# Designing a minibinder for an ArsR/SmtB family transcription factor

The target is an ArsR/SmtB family transcription factor from Hyphobacterium.

Target sequence: MEQADIVFYALGHPIRRAVLARLQTGEARAGVLAIEHDISRPGVSKHLAVLRRAGLIIERKSGRELIYRLNPEAASEARDWLNAFWENRLSALKQLAEARHEREK

Starting binder: SDAEAVERIRKNFSNALSAGEPIEDVYNGLIRGLEAIARSEVPEVRELARSLLKEAREQKEIAVIVFKILS

Structure prediction before any mutation:
């Protein structure tokens, strides 16, 4: 639940969705992303931090530059916590149904 | 029984997700299963199923967007 909320929040902003779409075509520096999306460097840095916290992008250092790329495991990781999320919910529903059935016996 | 039906929903969801089926289809299957439980004669089961059904419908809209971007 908390990880799902973090990812959904991260993708709620159109600039962040555009940055992710751009990174599908290759890695990029923060400055390049700022220019391409017509936003300030501090603005792009805040968006990148949100995307990185959500596990959607990876940062690496190359000299003095920070370079960003998509996390190649992001889709797999998202499937994993969606599975855990619904496992928890459906398990609770099953337990309730079992408890109601046993009480009638 | 309600419990057996929920177990089928759980297995179907997990299997579809693991198989990499389109996320929209995965959620549609979950929603159809929960709709059946939401008609349960047992009020407590029916109410929880209705709550989960609401959550699944809301989540589907966002999940389609998320996985389109991540694909």
């Amino acid at each position: 639940m908390e990880q799902a909320d973090i990812v959904f929040y991260a993708l709620g902003h159109p600039i962040r969705r555009a940055v992710l779409a751009r990174l599908q075509t290759g890695e990029a520096r923060a400055g390049v992303l700022a220019i391409e999306h017509d936003i300030s460097r501090p603005g792009v840095s805040k968006h990148l931090a949100v995307l990185r916290r959500a596990g959607l992008i990876i940062e690496r250092k190359s000299g003095r530059e920070l370079i960003y790329r998509l996390n190649p495991e992001a889709a797999s990781e998202a499937r994993d916590w969606l599975n855990a999320f619904w496992e928890n919910r459906l398990s609770a529903l099953k337990q309730l149904a079992e408890a109601r059935h046993e009480r009638e016996k | 029984s309600d419990a057996e039906a929920v177990e089928r929903i759980r297995k179907n969801f997990s299997n579809a997700l693991s198989a990499g089926e389109p996320i929209e289809d995965v959620y549609n299957g979950l929603i159809r299963g929960l709709e059946a439980i939401a008609r349960s004669e047992v009020p407590e089961v029916r109410e929880l199923a209705r709550s989960l059904l609401k959550e699944a419908r809301e989540q589907k809209e966002i999940a389609v967007i998320v996985f389109k971007i991540l694909s």

Every structure and binding outcome here is a computed prediction, and nothing has been measured.

## E44V/E55W

Both glutamates sit in the binder's third helix. E44 rests on target L96 and forms salt bridges with R100 and R103, while E55 rests on target F85 and pairs with R89.

With E44V/E55W installed, the variant is predicted to bind about as well as the starting design, which remains the current lead. V44 touches target L96 and R100, and W55 touches F8 and F85. Nonpolar contact may make up for the lost salt bridges.

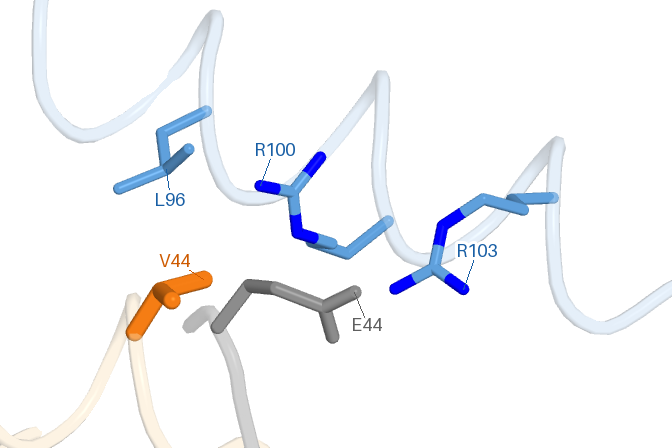
E44V beside target L96, R100 and R103, with the old side chain gray, the new one orange and target residues blue. Only one of the repeated predictions is pictured each time, with dashes for its possible hydrogen bonds; some don't hold up in repeat predictions, and the text doesn't count them.

## L34F/V45I

Binder L34, in the second helix, only grazes target W86, L90 and L93. V45, in the third, lies against target L96 and A97.

L34F/V45I appears inconsequential for predicted binding. F34 now meets all three of its neighbors, and I45 adds target R100. However, binder V6 and L30 lose target L90, so the extra bulk may just redistribute the packing.

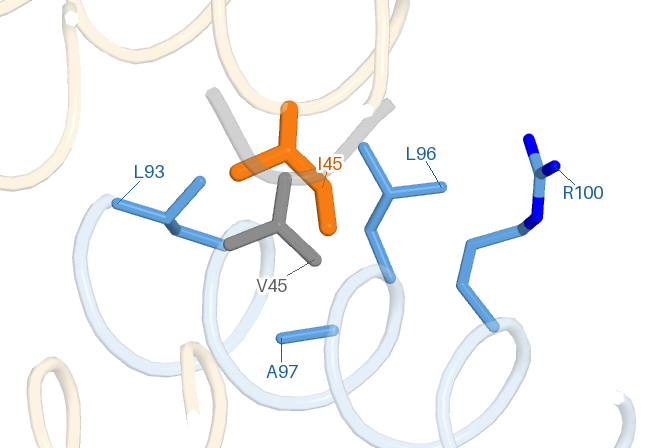
V45I with target L93, L96, A97 and R100.

## V6T/I37L

Binder V6, in the first helix, contacts target L90, L93 and K94. I37, in the second, brushes target L93.

After V6T/I37L, the binder shows predicted parity with the current lead. Both new residues keep the old contacts, though binder V45 loses target L96. Threonine is branched like valine, which probably lets it fill the same space.

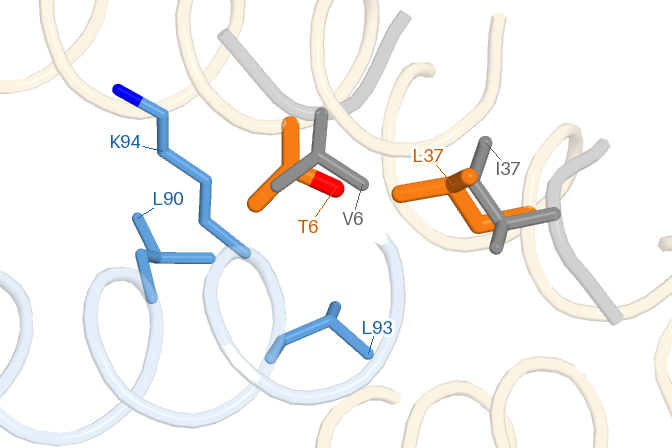
V6T and I37L with target L90, L93 and K94.

## L17R/I62V

Binder L17, in the first helix, lies against target R79 and N83. I62, in the third, touches target F8.

With L17R/I62V introduced, computed affinity holds steady. R17 keeps target N83 and forms a salt bridge with E87, while V62 still reaches F8. The binder's E55 loses its bridge to target R89, possibly offsetting the new one.

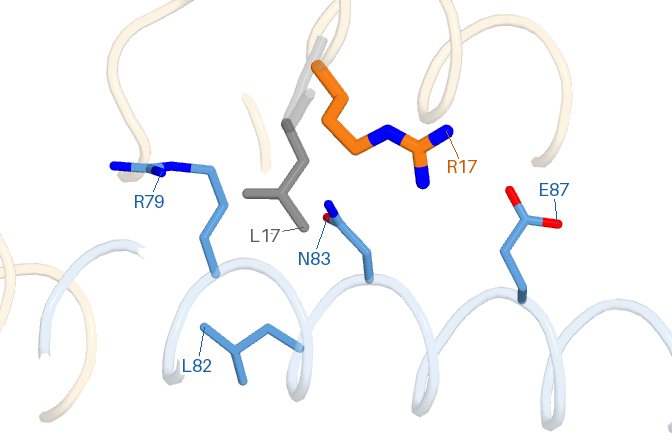
L17R with target R79, L82, N83 and E87.

## L34E/I69P

Binder L34 lies at the fringe of target W86, L90 and L93. I69, at the end of the third helix, contacts target R17 and L20, and its backbone hydrogen-bonds to Q24.

This variant is expected to be an equivalent binder. E34 touches target W86, and P69 rests on target Q24 and L70 without the hydrogen bond. Proline usually disrupts a helix, but there is probably little to disrupt this near the chain's end.

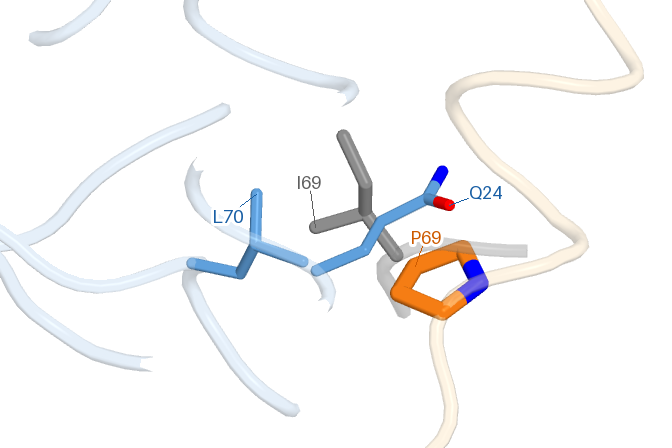
I69P with target Q24 and L70, the old binder laid onto the new pose.

## L17R/L30F

Binder L17 contacts target R79 and N83, and L30, in the second helix, sits against target W86 and L90.

L17R/L30F appears detrimental to predicted binding, and the current lead stays. F30 keeps the same partners, while R17 now lies against the like-charged target R79 with no bridge to E87. Repulsion or crowding by the ring could be responsible. Since L17R was tolerated alongside I62V, the arginine alone is not a sufficient explanation.

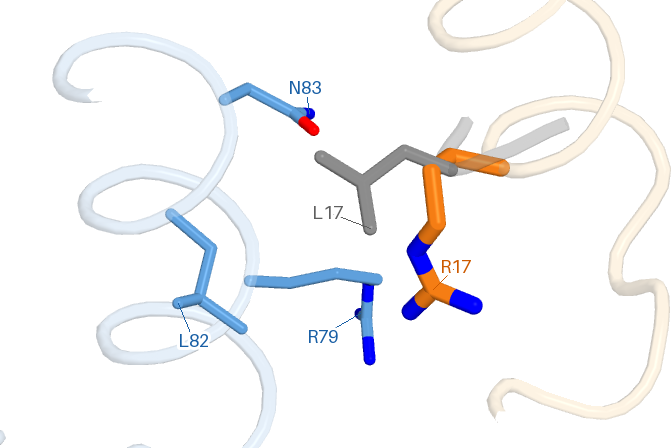
L17R with target R79, L82 and N83.

## D2E/F67G

Binder D2, near the N-terminus, hardly reaches target A97. F67, late in the third helix, lies on target A78, R79 and L82.

After these edits, modelled affinity matches that of the current lead. E2 remains peripheral, and G67 makes no consistent contact. Binder A3 picks up target A97 and E98, but the contacts do not really explain why losing a whole ring costs so little.

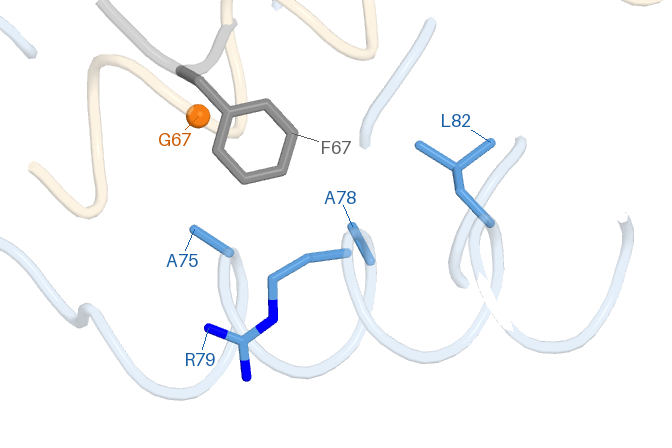
F67G with target A75, A78, R79 and L82.

## I69V/L70I

Binder I69 touches target R17, L20 and Q24. The binder's L70, just beyond the third helix, contacts target L56, A74 and A75.

With I69V/L70I introduced, predicted affinity is essentially unchanged. V69 meets target L20, A21 and Q24, while I70 keeps the two alanines but loses L56. Exchanging similar aliphatic side chains seems to rearrange this patch without filling it better.

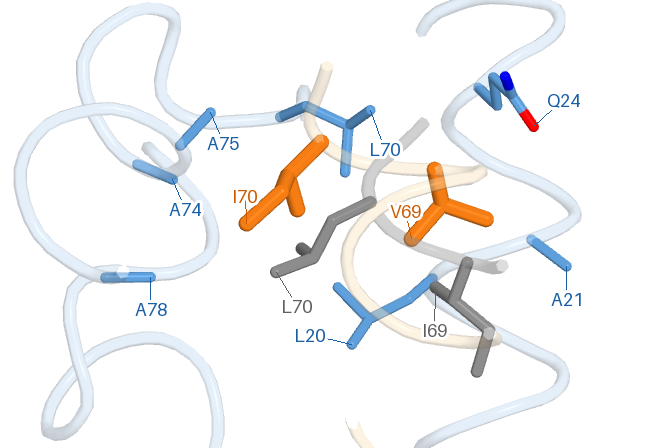
I69V and L70I with target L20, A21, Q24, L70, A74 and A75.

## V6T/V45L

Binder V6 rests on target L90, L93 and K94, and V45 on target L96 and A97.

The resulting variant is predicted to be an equivalent binder. T6 lets go of target L90, while L45 and binder I37 both gain L93. These small shifts along one target helix plausibly cancel.

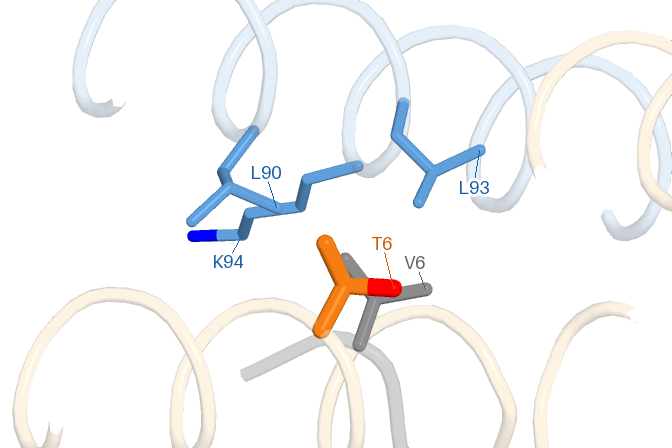
V6T with target L90, L93 and K94.

## Q59L/F67Y

Binder Q59, midway along the third helix, touches target F8 and hydrogen-bonds to W86. F67 covers target A78, R79 and L82.

Q59L/F67Y appears neutral for computed binding. L59 gives up the hydrogen bond for nonpolar contact with target L82, F85 and W86. Y67 makes the opposite trade, keeping only R79 and hydrogen-bonding to target N83. Both sites seem to accept either kind of interaction.

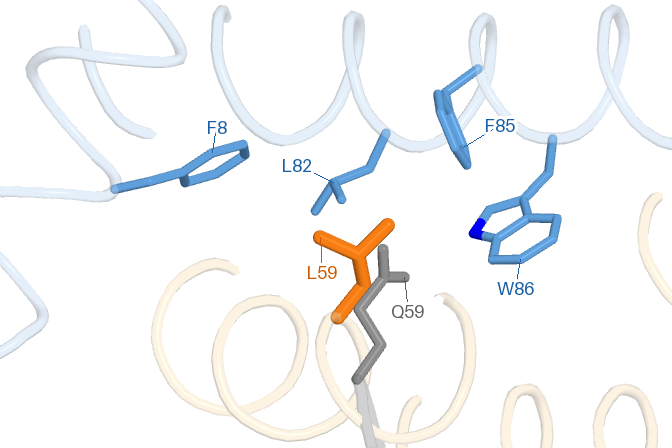
Q59L with target F8, L82, F85 and W86.

## E44R/S71R

Binder E44 touches target L96 and pairs with R100 and R103. The terminal S71 hydrogen-bonds to target Q24 through its backbone.

After E44R/S71R, the binder shows predicted parity with the current lead. R44 keeps only target L96, and R71 just skims Q24. As with E44V, the salt bridges seem dispensable, perhaps because water competes well for exposed charges.

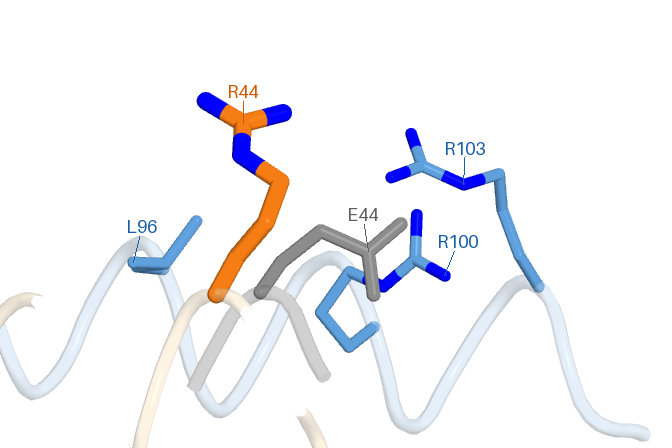
E44R with target L96, R100 and R103.

## L30V/L52R

Binder L30 contacts target W86 and L90. L52, in the third helix, lies against target W86, R89 and L93.

With L30V/L52R introduced, computed affinity stays level. V30 largely withdraws from the interface, and R52 loses target L93 and sits near the like-charged R89. Binder Y27 now packs against target W86, but the contacts leave this tolerance mostly unexplained.

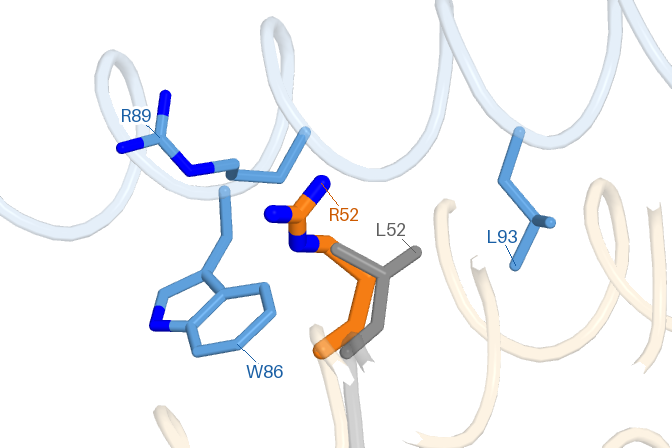
L52R with target W86, R89 and L93.

## I62R/V66F

These residues lie one turn apart on the binder's third helix. I62 touches target F8, and V66 touches F8 and L11.

With I62R/V66F installed, the variant is predicted to be a superior binder, and it becomes the current lead. R62 still rests on target F8, while F66 spreads across V7, F8, L11, L56 and A78. Binder Y27 loses its hydrogen bond to target W86. The ring likely fills a hydrophobic pocket that valine only bordered, although the two edits were not tested apart.

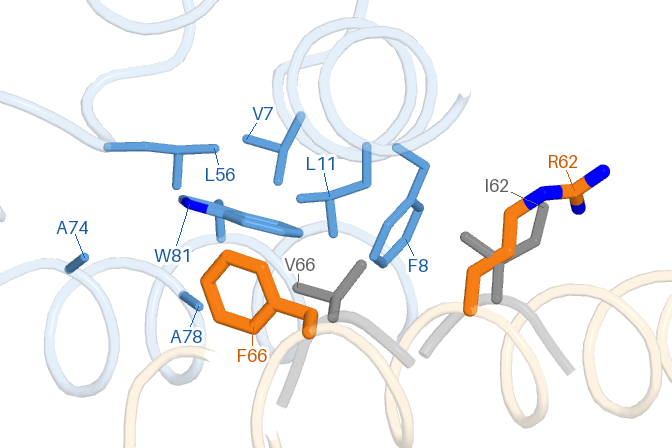
V66F and I62R with target V7, F8, L11, L56, A74, A78 and W81.

## D2E/V42S

Binder D2 sits at the margin of target A97. V42, in the loop before the third helix, leans on target R100.

D2E/V42S appears inconsequential for predicted binding, so neither edit is kept. E2 stays marginal, while S42 retains target R100 and adds a hydrogen bond to it. Such a bond probably gains little over one to water.

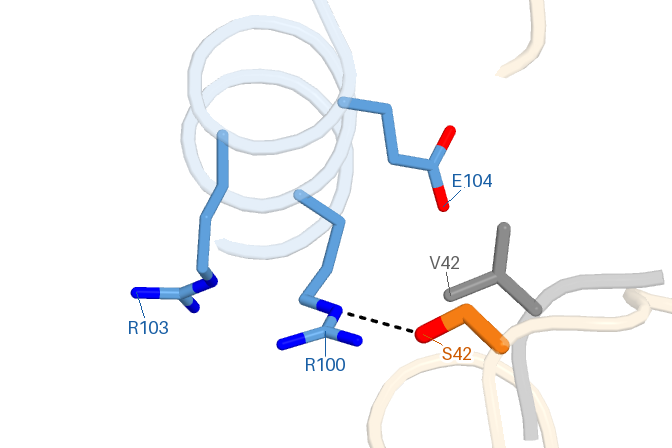
V42S with target R100, R103 and E104.

## V42Q/F66W

Binder V42 touches target R100, and F66 sits among target V7, F8, L11, L56 and A78.

After V42Q/F66W, the binder shows a predicted loss in affinity relative to the current lead, and both edits are dropped. Q42 keeps target R100 and hydrogen-bonds to E104. W66 loses target L56, and neighboring binder F67 loses A75. Tryptophan may be too large to seat well in the pocket, though a cost from Q42 cannot be excluded.

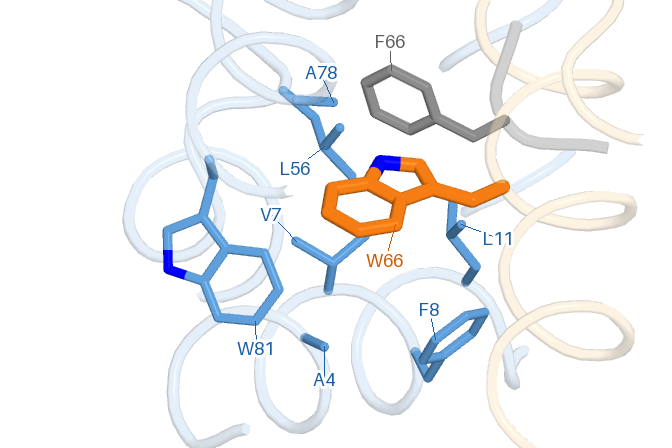
F66W with target A4, V7, F8, L11, L56, A78 and W81.

## V42S/L70F

In the current lead, binder V42 rests on target R100, and binder L70 touches only target A74.

With V42S/L70F introduced, predicted affinity rises, and this variant becomes the current lead. S42 still contacts target R100. F70 reaches target L20, L56, L70 and A74, while binder F66 gains A74 and A75. Because V42S made no difference alongside D2E, L70F is the likelier contributor, perhaps by extending the hydrophobic cluster around F66.

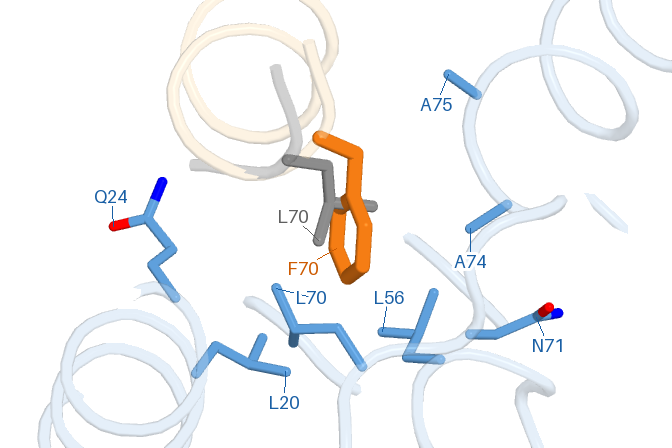
Binder L70F with target L20, Q24, L56, L70, N71, A74 and A75.

## R10E/F66Y

Binder R10, in the first helix, touches target L90 and forms a salt bridge with E87. F66 now contacts target V7, L11, L56, A74, A75 and A78.

This variant is expected to be an equivalent binder, so the current lead stands. E10 keeps target L90 but faces the like-charged E87. Y66 stays in the pocket, adds target F8 and W81, and hydrogen-bonds to the backbone of A74. Either both edits are mild, or a gain at one site masks a loss at the other.

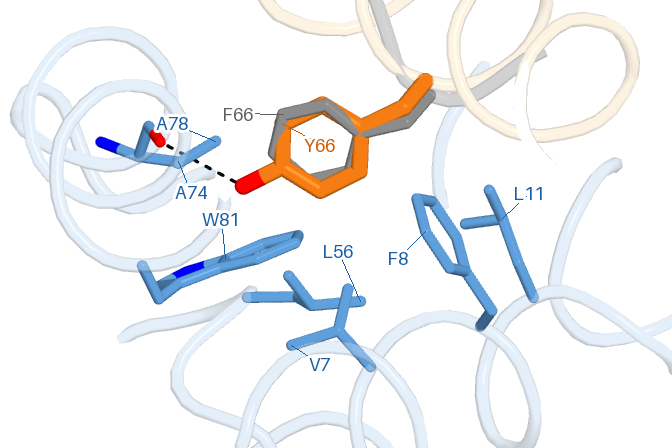
F66Y with target V7, F8, L11, L56, A74, A78 and W81.

## A3V/A49G

Binder A3, in the first helix, only grazes target K94, A97 and E98. A49, in the third, brushes target L93.

A3V/A49G appears neutral for modelled binding and is not kept. V3 meets its three neighbors more fully, and G49 remains peripheral. Binder V6 loses target L90 and E7 loses K94, so contact seems to shift along the first helix with no net benefit.

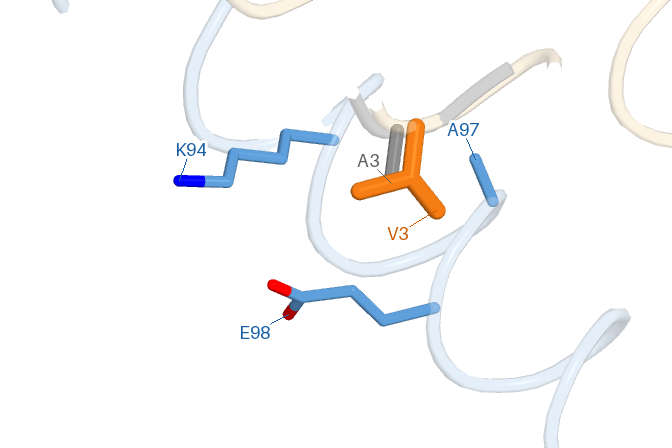
A3V with target K94, A97 and E98.

## The final design

The best design carries V42S/I62R/V66F/L70F and is predicted to bind far better than the starting design, with a confidently modelled interface.

Final binder: SDAEAVERIRKNFSNALSAGEPIEDVYNGLIRGLEAIARSESPEVRELARSLLKEAREQKERAVIFFKIFS

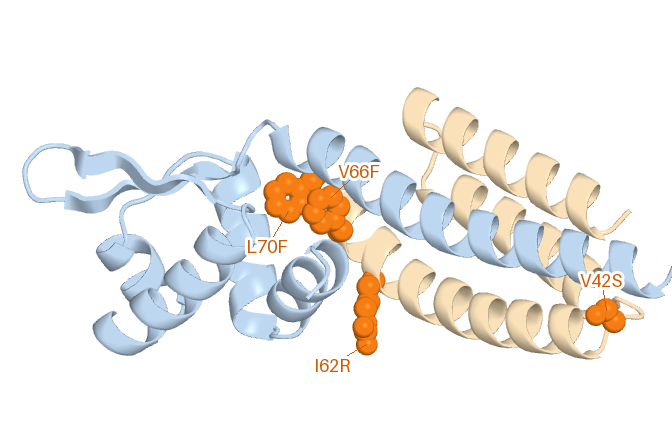
The final complex, with the target pale blue, the binder pale orange and side chains that differ from the start as orange spheres.

## What this target wants from a binder

The predictions most favor aromatic rings at binder positions 66 and 70, in the hydrophobic patch formed by target V7, L11, L20, L56, L70, A74, A75 and A78. Both improvements placed phenylalanine there, each alongside another edit. Tyrosine also appears acceptable at 66.

A second nonpolar surface runs along target F85, W86, L90, L93 and L96. It is covered by binder V6, I9, F13, L30, V45, L48, L52 and A56, with Q59 hydrogen-bonding to W86. The models keep mostly hydrophobic side chains here, but none of the substitutions tried improved predicted binding.

Binder positions 42 and 62 accept serine and arginine respectively, and the salt bridges from 10, 44 and 55 seem individually replaceable. The combinations to avoid, according to the predictions, are tryptophan at 66 with glutamine at 42, and phenylalanine at 30 with an arginine at 17 that lies against target R79.